Client: The target is a GNAT family acetyltransferase from Vibrionaceae: MCTLELAMSSDFDDYLCLKSEPSNIYWSGFSSAPEREKLKQHFLAALNNKTRDVYLLKESEKVIGYLYIDYLLEGNTAELAYGISELQAGRGLAKLMIGFALEKIPSDIDIQIAWIAESNIPSIKTIEALGFNNTADVEYRDLAQFTSKVKFTKFTRNNKN

The starting minibinder is: GEFTIIIDLGDREEDVRVYIYLDEPVASERLEAALERFARQVRRSGDFDRSDAEYLKRLIALRVGDVERKDIRLEGDRIIARLRRK

Here is the predicted structure of the unmutated complex.
Amino acid sequence: MCTLELAMSSDFDDYLCLKSEPSNIYWSGFSSAPEREKLKQHFLAALNNKTRDVYLLKESEKVIGYLYIDYLLEGNTAELAYGISELQAGRGLAKLMIGFALEKIPSDIDIQIAWIAESNIPSIKTIEALGFNNTADVEYRDLAQFTSKVKFTKFTRNNKN
Amino acid sequence: GEFTIIIDLGDREEDVRVYIYLDEPVASERLEAALERFARQVRRSGDFDRSDAEYLKRLIALRVGDVERKDIRLEGDRIIARLRRK
């Protein structure tokens, strides 16, 4: 039914539509919908990044979510970042997608992490339901649609539960 | 001691193989899993430069301790890493 698949360059138009949704603009720190050619360059660079896996959540050939896994040498860590289509809200798809992603993380990884804005309560509830825990680690980030720096908190999960 | 890791990139992503040749026991399932993950990412990008070699050295060091790079290169379908434990 839903599958989490590695993104390919041919997925770009679907990816652009997803990244152009207001909630994804907001949390990605963009002031407006991304410019096609600029986003394409970033997408293709991400596909060629040897420390990042780019996944798309698909249902009946329709792209409804994205997820990155960044592999960090520091702490032997896999960092997750993700978004779901607003049109699919309320279906538990973020939890489903992240669950699929956790199954794909290799056994050589010790810890998964996610940095989530303190105000993004739905995302926090989602990852806590998957066994991530709040830490004391904090970053303040400039996101274009916010008037002040946004506090991000690091959440962690042990890969070997 | 010196050891050699050979990563065969294969014809397809699922055909990636890791061979570890060593004078001492450094091989482990965790090291092999890390090397296979890296290999698949190299295969997808289609290139291998100096920063990739440095990253690979550091990835190996997480499992075997500090190492000195003697030679790390891509030859055809294989990444060859010759290292010495410090």

Consultant: Every structure and outcome here reflects how a prediction model sees the interface, rather than a laboratory measurement.

Client: What do the binder mutations E13Q, in a loop, and A33L, in helix 1, do?

Consultant: The starting design is our reference, and it has no reliable pose, so neither old residue has known contacts. Computed binding stays about level. The pose remains uncertain, and neither mutation is kept.

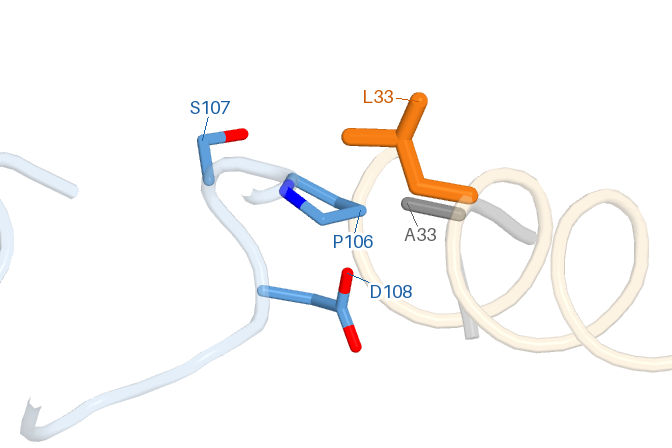
A33L near target P106, S107 and D108, with the old side chain gray, the new one orange and target residues blue. The close-ups each come from a single predicted structure, whose polar contacts are dashed; only those that persist from model to model count as bonds in the text.

Client: How about S45K in helix 1, D47Q in the following loop and L62K in helix 2?

Consultant: These residues also lack dependable contacts. The variant is predicted to destabilize the complex. It adds positive charge, but without a trustworthy pose I cannot say whether that matters.

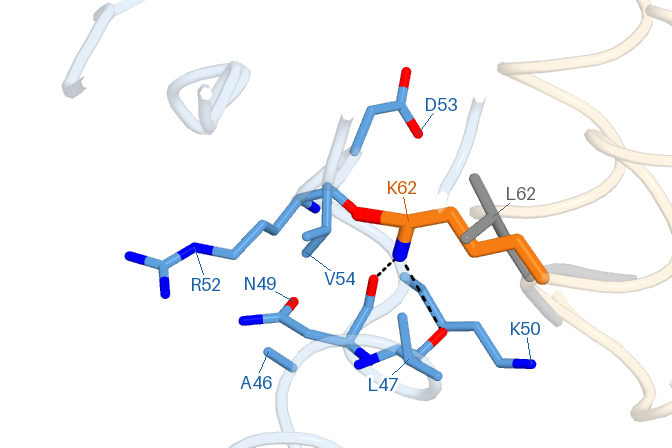
L62K with target L47, K50 and D53, the old binder superimposed on the new pose.

Client: And A33K with A34N?

Consultant: Both alanines sit in helix 1, with no established partners. Computed binding goes down, and the binder is still not reliably placed. Asparagine favors helices less than alanine does, which may contribute.

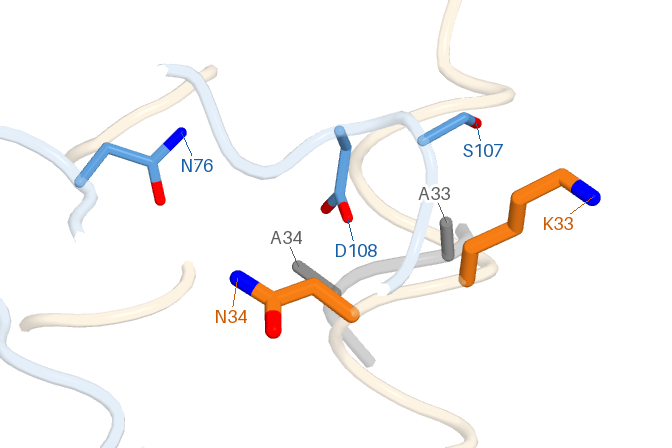
A33K and A34N near target N76, S107 and D108.

Client: What about T4I in strand 1, with R30A, A39G and Q41Y in helix 1?

Consultant: What the old residues touch is unknown. Together, the mutations are predicted to destabilize the complex. Glycine could loosen the helix, but no clear pose emerges and the effects cannot be separated.

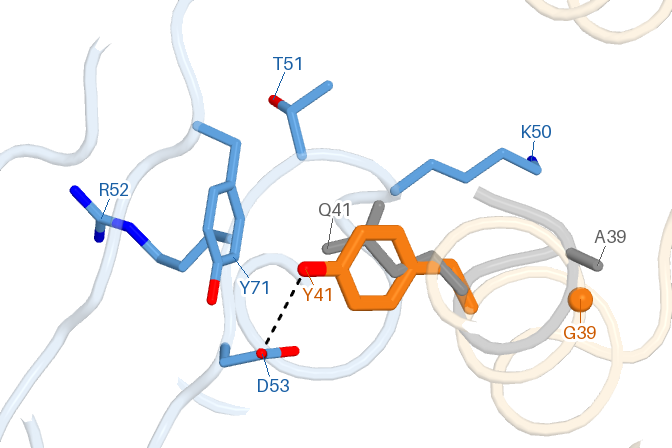
Q41Y and A39G with target K50, D53 and Y71.

Client: Suppose we combine D47E in the loop with D52Q in helix 2?

Consultant: Neither aspartate has an identifiable partner in the reference. Computed binding falls. One acid is lengthened and the other neutralized, but the placement is too uncertain to explain the loss.

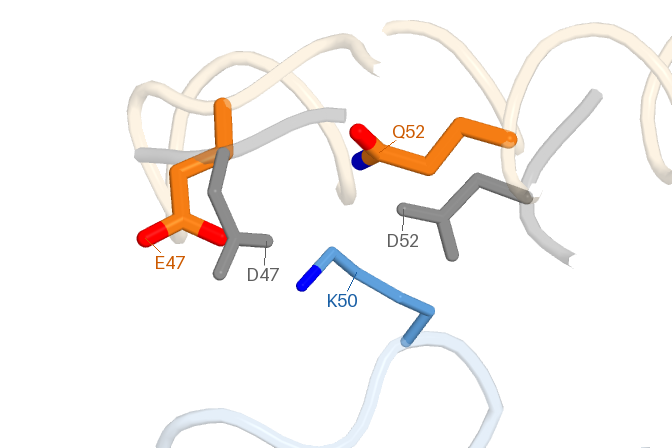
D47E and D52Q beside target K50.

Client: What does Q41E do alone?

Consultant: Q41, in helix 1, has no contacts I can trust. The mutation is predicted to destabilize the complex, again without a settled pose. Since the shape hardly changes, I suspect the negative charge is unwelcome here.

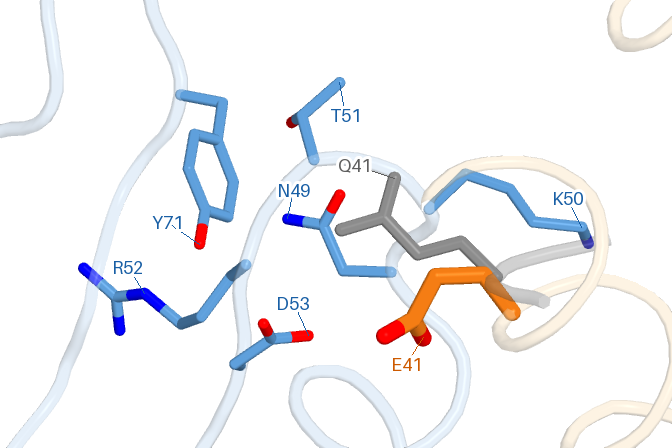
Q41E with target K50, R52, D53 and Y71.

Client: And S45D in helix 1, with D52M, Y55P and L59S in helix 2?

Consultant: The old side chains have no reliable contacts. Computed binding drops, and the pose stays unresolved. Proline could disrupt helix 2 and serine removes hydrophobic bulk, though neither is tested alone. We still have the starting design as the reference.

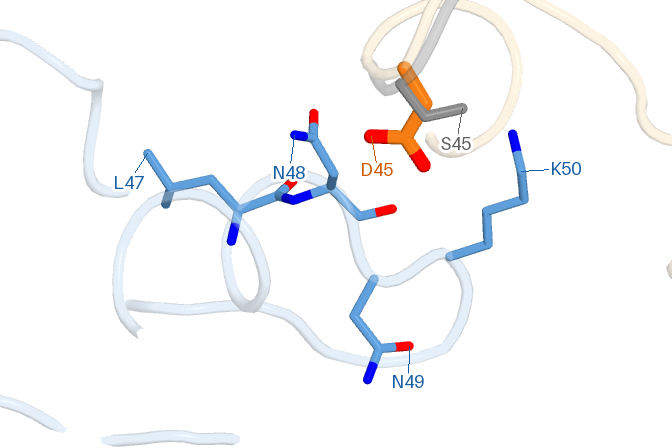
S45D near target L47, N48, N49 and K50.

Client: What happens with R30K?

Consultant: R30 lies in helix 1, without a defined partner. The mutation is predicted to stabilize the complex, and this variant becomes the reference. A credible pose appears, with K30 resting against target D108 and forming a salt bridge to target D110. A positive charge suits that acidic patch, but arginine is positive too, so the contacts do not explain the preference for lysine.

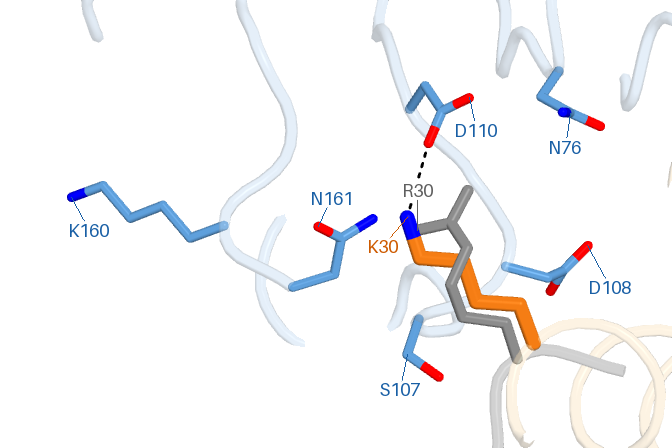
R30K with target D108 and D110.

Client: How do E36L and Q41K in helix 1 fare with D47N and D49N in the loop?

Consultant: Binder E36 and D49 have no persistent target contacts. Q41 lies against target K50 and hydrogen bonds to its backbone and to target D53. Binder D47 holds K50 through a salt bridge and a backbone hydrogen bond.

Computed binding goes up, and all four mutations carry forward. K41 still lies against K50, but now makes a salt bridge with D53 and a hydrogen bond to the backbone of target R52. N47 hydrogen bonds to K50, while binder L36 and N49 make no lasting contact. The binder's K30 and R44 lose their salt bridges to D110 and D53. Pairing K41 with an acid plausibly helps, and would fit the Q41E result, but the gain belongs to the group.

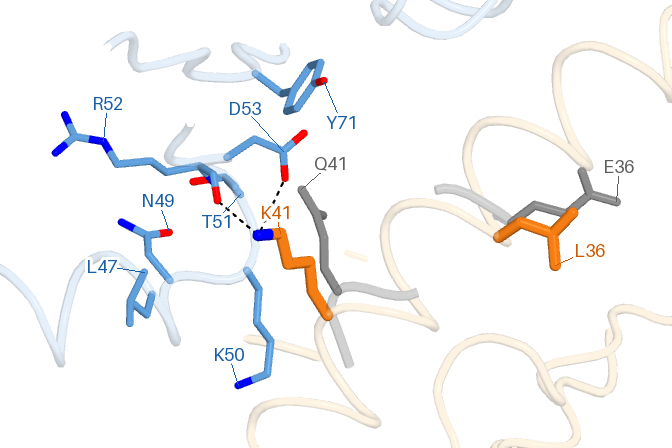
Q41K and E36L with target K50, R52 and D53.

Client: What about S45T in helix 1 and R50E in helix 2?

Consultant: S45 only grazes target N48 and K50, and binder R50 has no consistent contact. The pair is predicted to stabilize the complex and joins the reference. T45 sits against both target residues and hydrogen bonds to K50, while E50 remains unengaged. Binder K41 adds a hydrogen bond to the backbone of target L47, and R44 regains D53, though binder F38 leaves K50. Threonine's extra methyl may improve the fit, but the charge reversal could also contribute.

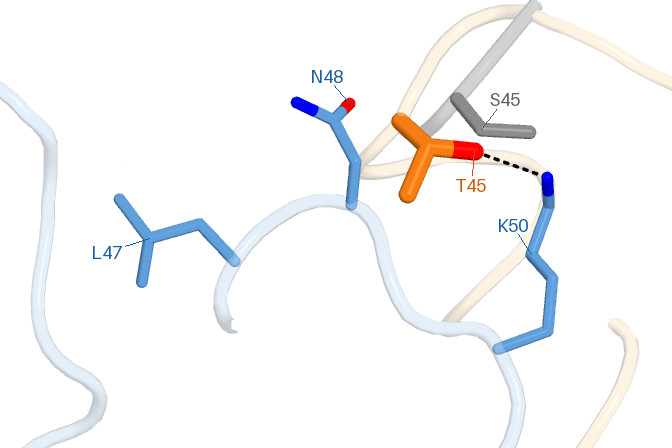
S45T with target L47, N48 and K50.

Client: And D52T with R58K, both in helix 2?

Consultant: Binder D52 lies against target K50 and forms a salt bridge with it, while R58 rests on target L73. Computed binding falls sharply, so the reference stands. K58 keeps the L73 contact, but T52 hardly reaches K50. Binder V42 and T45 also lose K50, although S51 and Y55 pick it up. The likeliest cause is removal of the acid that holds this lysine in place.

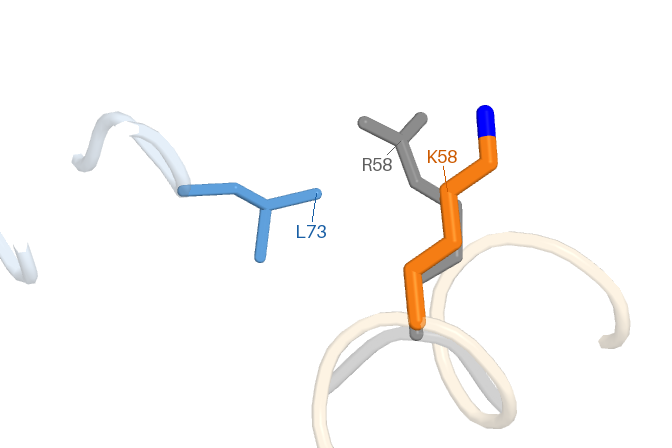
R58K beside target L73.

Client: What of K41A together with D52Y?

Consultant: K41 bridges to target D53, lies along K50 and hydrogen bonds to the backbones of L47 and R52. Binder D52 is the charged partner of K50. The variant is predicted to destabilize the complex severely and is dropped. No reliable pose survives. Alanine cannot make lysine's polar contacts and tyrosine lacks aspartate's charge, so either or both could be responsible.

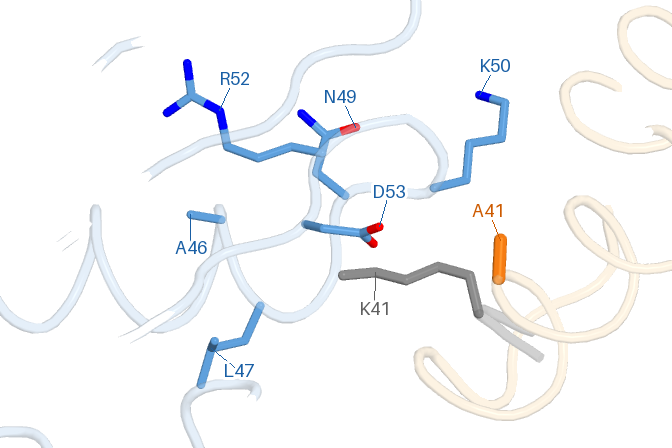
K41A with target L47, K50, R52 and D53.

Client: How about R58A and L62Y in helix 2?

Consultant: Both old residues rest on target L73. Computed binding rises, giving a new reference. A58 just brushes L73, whereas Y62 covers target L73, E74 and N76 and hydrogen bonds to the backbone of G75. Binder R63 and N47 gain hydrogen bonds to target N76 and N48 respectively, and F38 returns to K50. Tyrosine's broad ring and polar tip seem suited to this loop, although trimming R58 may help too.

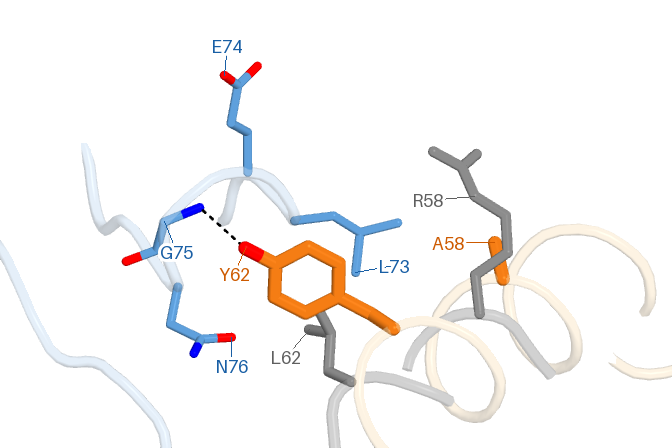
L62Y and R58A with target L73, E74, G75 and N76.

Client: What do A33L and A34P in helix 1 do with Y55I in helix 2?

Consultant: Both alanines touch target D108, and Y55 lies on target T51 and L73. The combination is predicted to stabilize the complex and becomes the reference. L33 and P34 still touch D108, while I55 only skims its neighbors. Y62 shifts onto G75, away from L73 and N76, and the K30 bridge to D110, which had returned, is lost again. These contacts do not account for the gain. A33L also appeared in the neutral first variant, though in a binder with no settled pose.

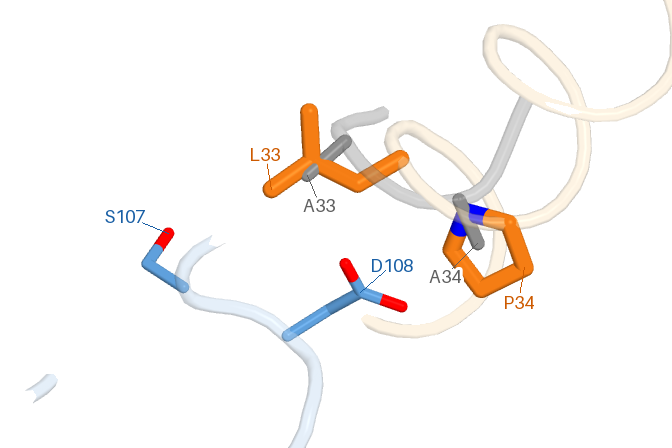
A33L and A34P beside target S107 and D108.

Client: And N47H by itself?

Consultant: Binder N47, in the loop, hydrogen bonds to target N48 and K50, and also holds K50 through a backbone hydrogen bond. Computed binding goes down, so asparagine stays. H47 makes only glancing contact with those residues, and binder T45 loses its contact with N48. The bulkier ring probably cannot reproduce the small amide's hydrogen bonding geometry.

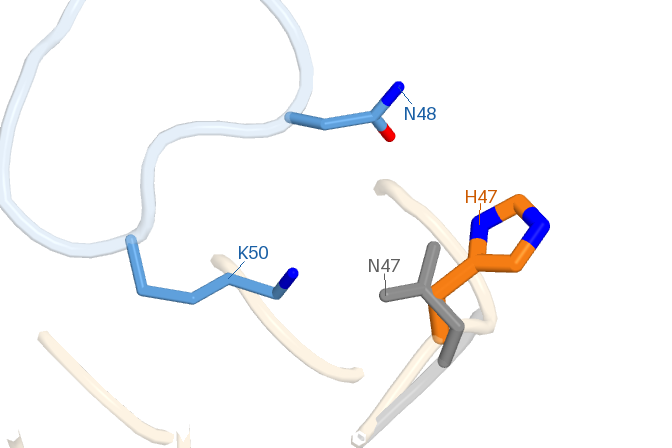
N47H with target N48 and K50.

Client: What about L33V and T45K in helix 1, with I55M and L59I in helix 2?

Consultant: L33 contacts target D108, and T45 sits against N48 and K50. I55 skims target T51 and L73, and L59 rests on L73. The variant is predicted to destabilize the complex greatly and is not kept. The pose becomes unreliable. A lysine at binder position 45 could crowd or repel target K50, and an earlier variant with lysine there also fared poorly, but neither isolates it.

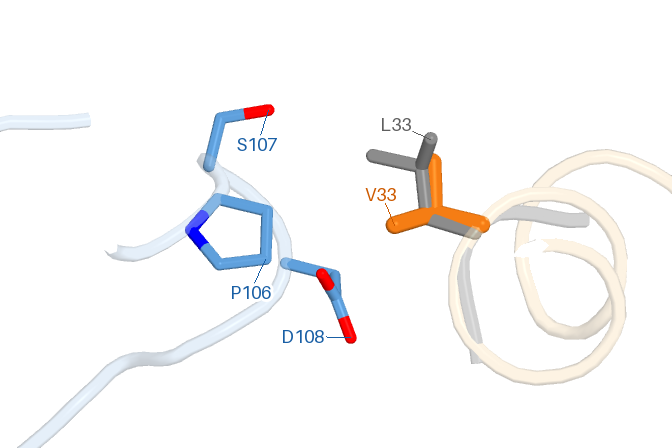
L33V with target P106, S107 and D108, the variant superimposed on the earlier design's pose.

Client: Which design is best overall?

Consultant: The reference that took in A33L, A34P and Y55I, whose interface is confidently modelled and whose computed binding is far above the start's. Its sequence is: GEFTIIIDLGDREEDVRVYIYLDEPVASEKLELPLLRFARKVRRTGNFNESDAEILKALIAYRVGDVERKDIRLEGDRIIARLRRK

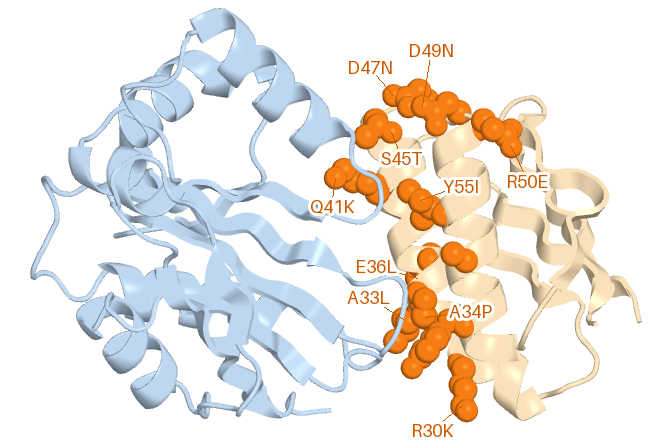
The whole final complex, target pale blue and binder pale orange, with side chains that differ from the start as orange spheres.

Client: So what does this target want from a binder?

Consultant: The predictions favor surrounding target K50 with an acid at binder position 52, a small amide at 47, and packing from F38, V42 and T45. They favor positive side chains at binder positions 41 and 44 for target D53, with K41 also bonding to the backbone of target L47, N49 and R52.

On one flank, binder R37 pairs with target D108 and lies against Y71 and P106, while L33 and P34 also touch D108. On the other, hydrophobic L59 covers target L73, aromatic Y62 meets E74 and G75, and R63 hydrogen bonds to N76. Several of these, including R37, R44 and R63, are never varied, so their support comes from contacts alone.

Single mutations argue against glutamate at binder position 41 and histidine at 47. Combined variants suggest also avoiding loss of the acid at 52, alanine at 41 and lysine at 45.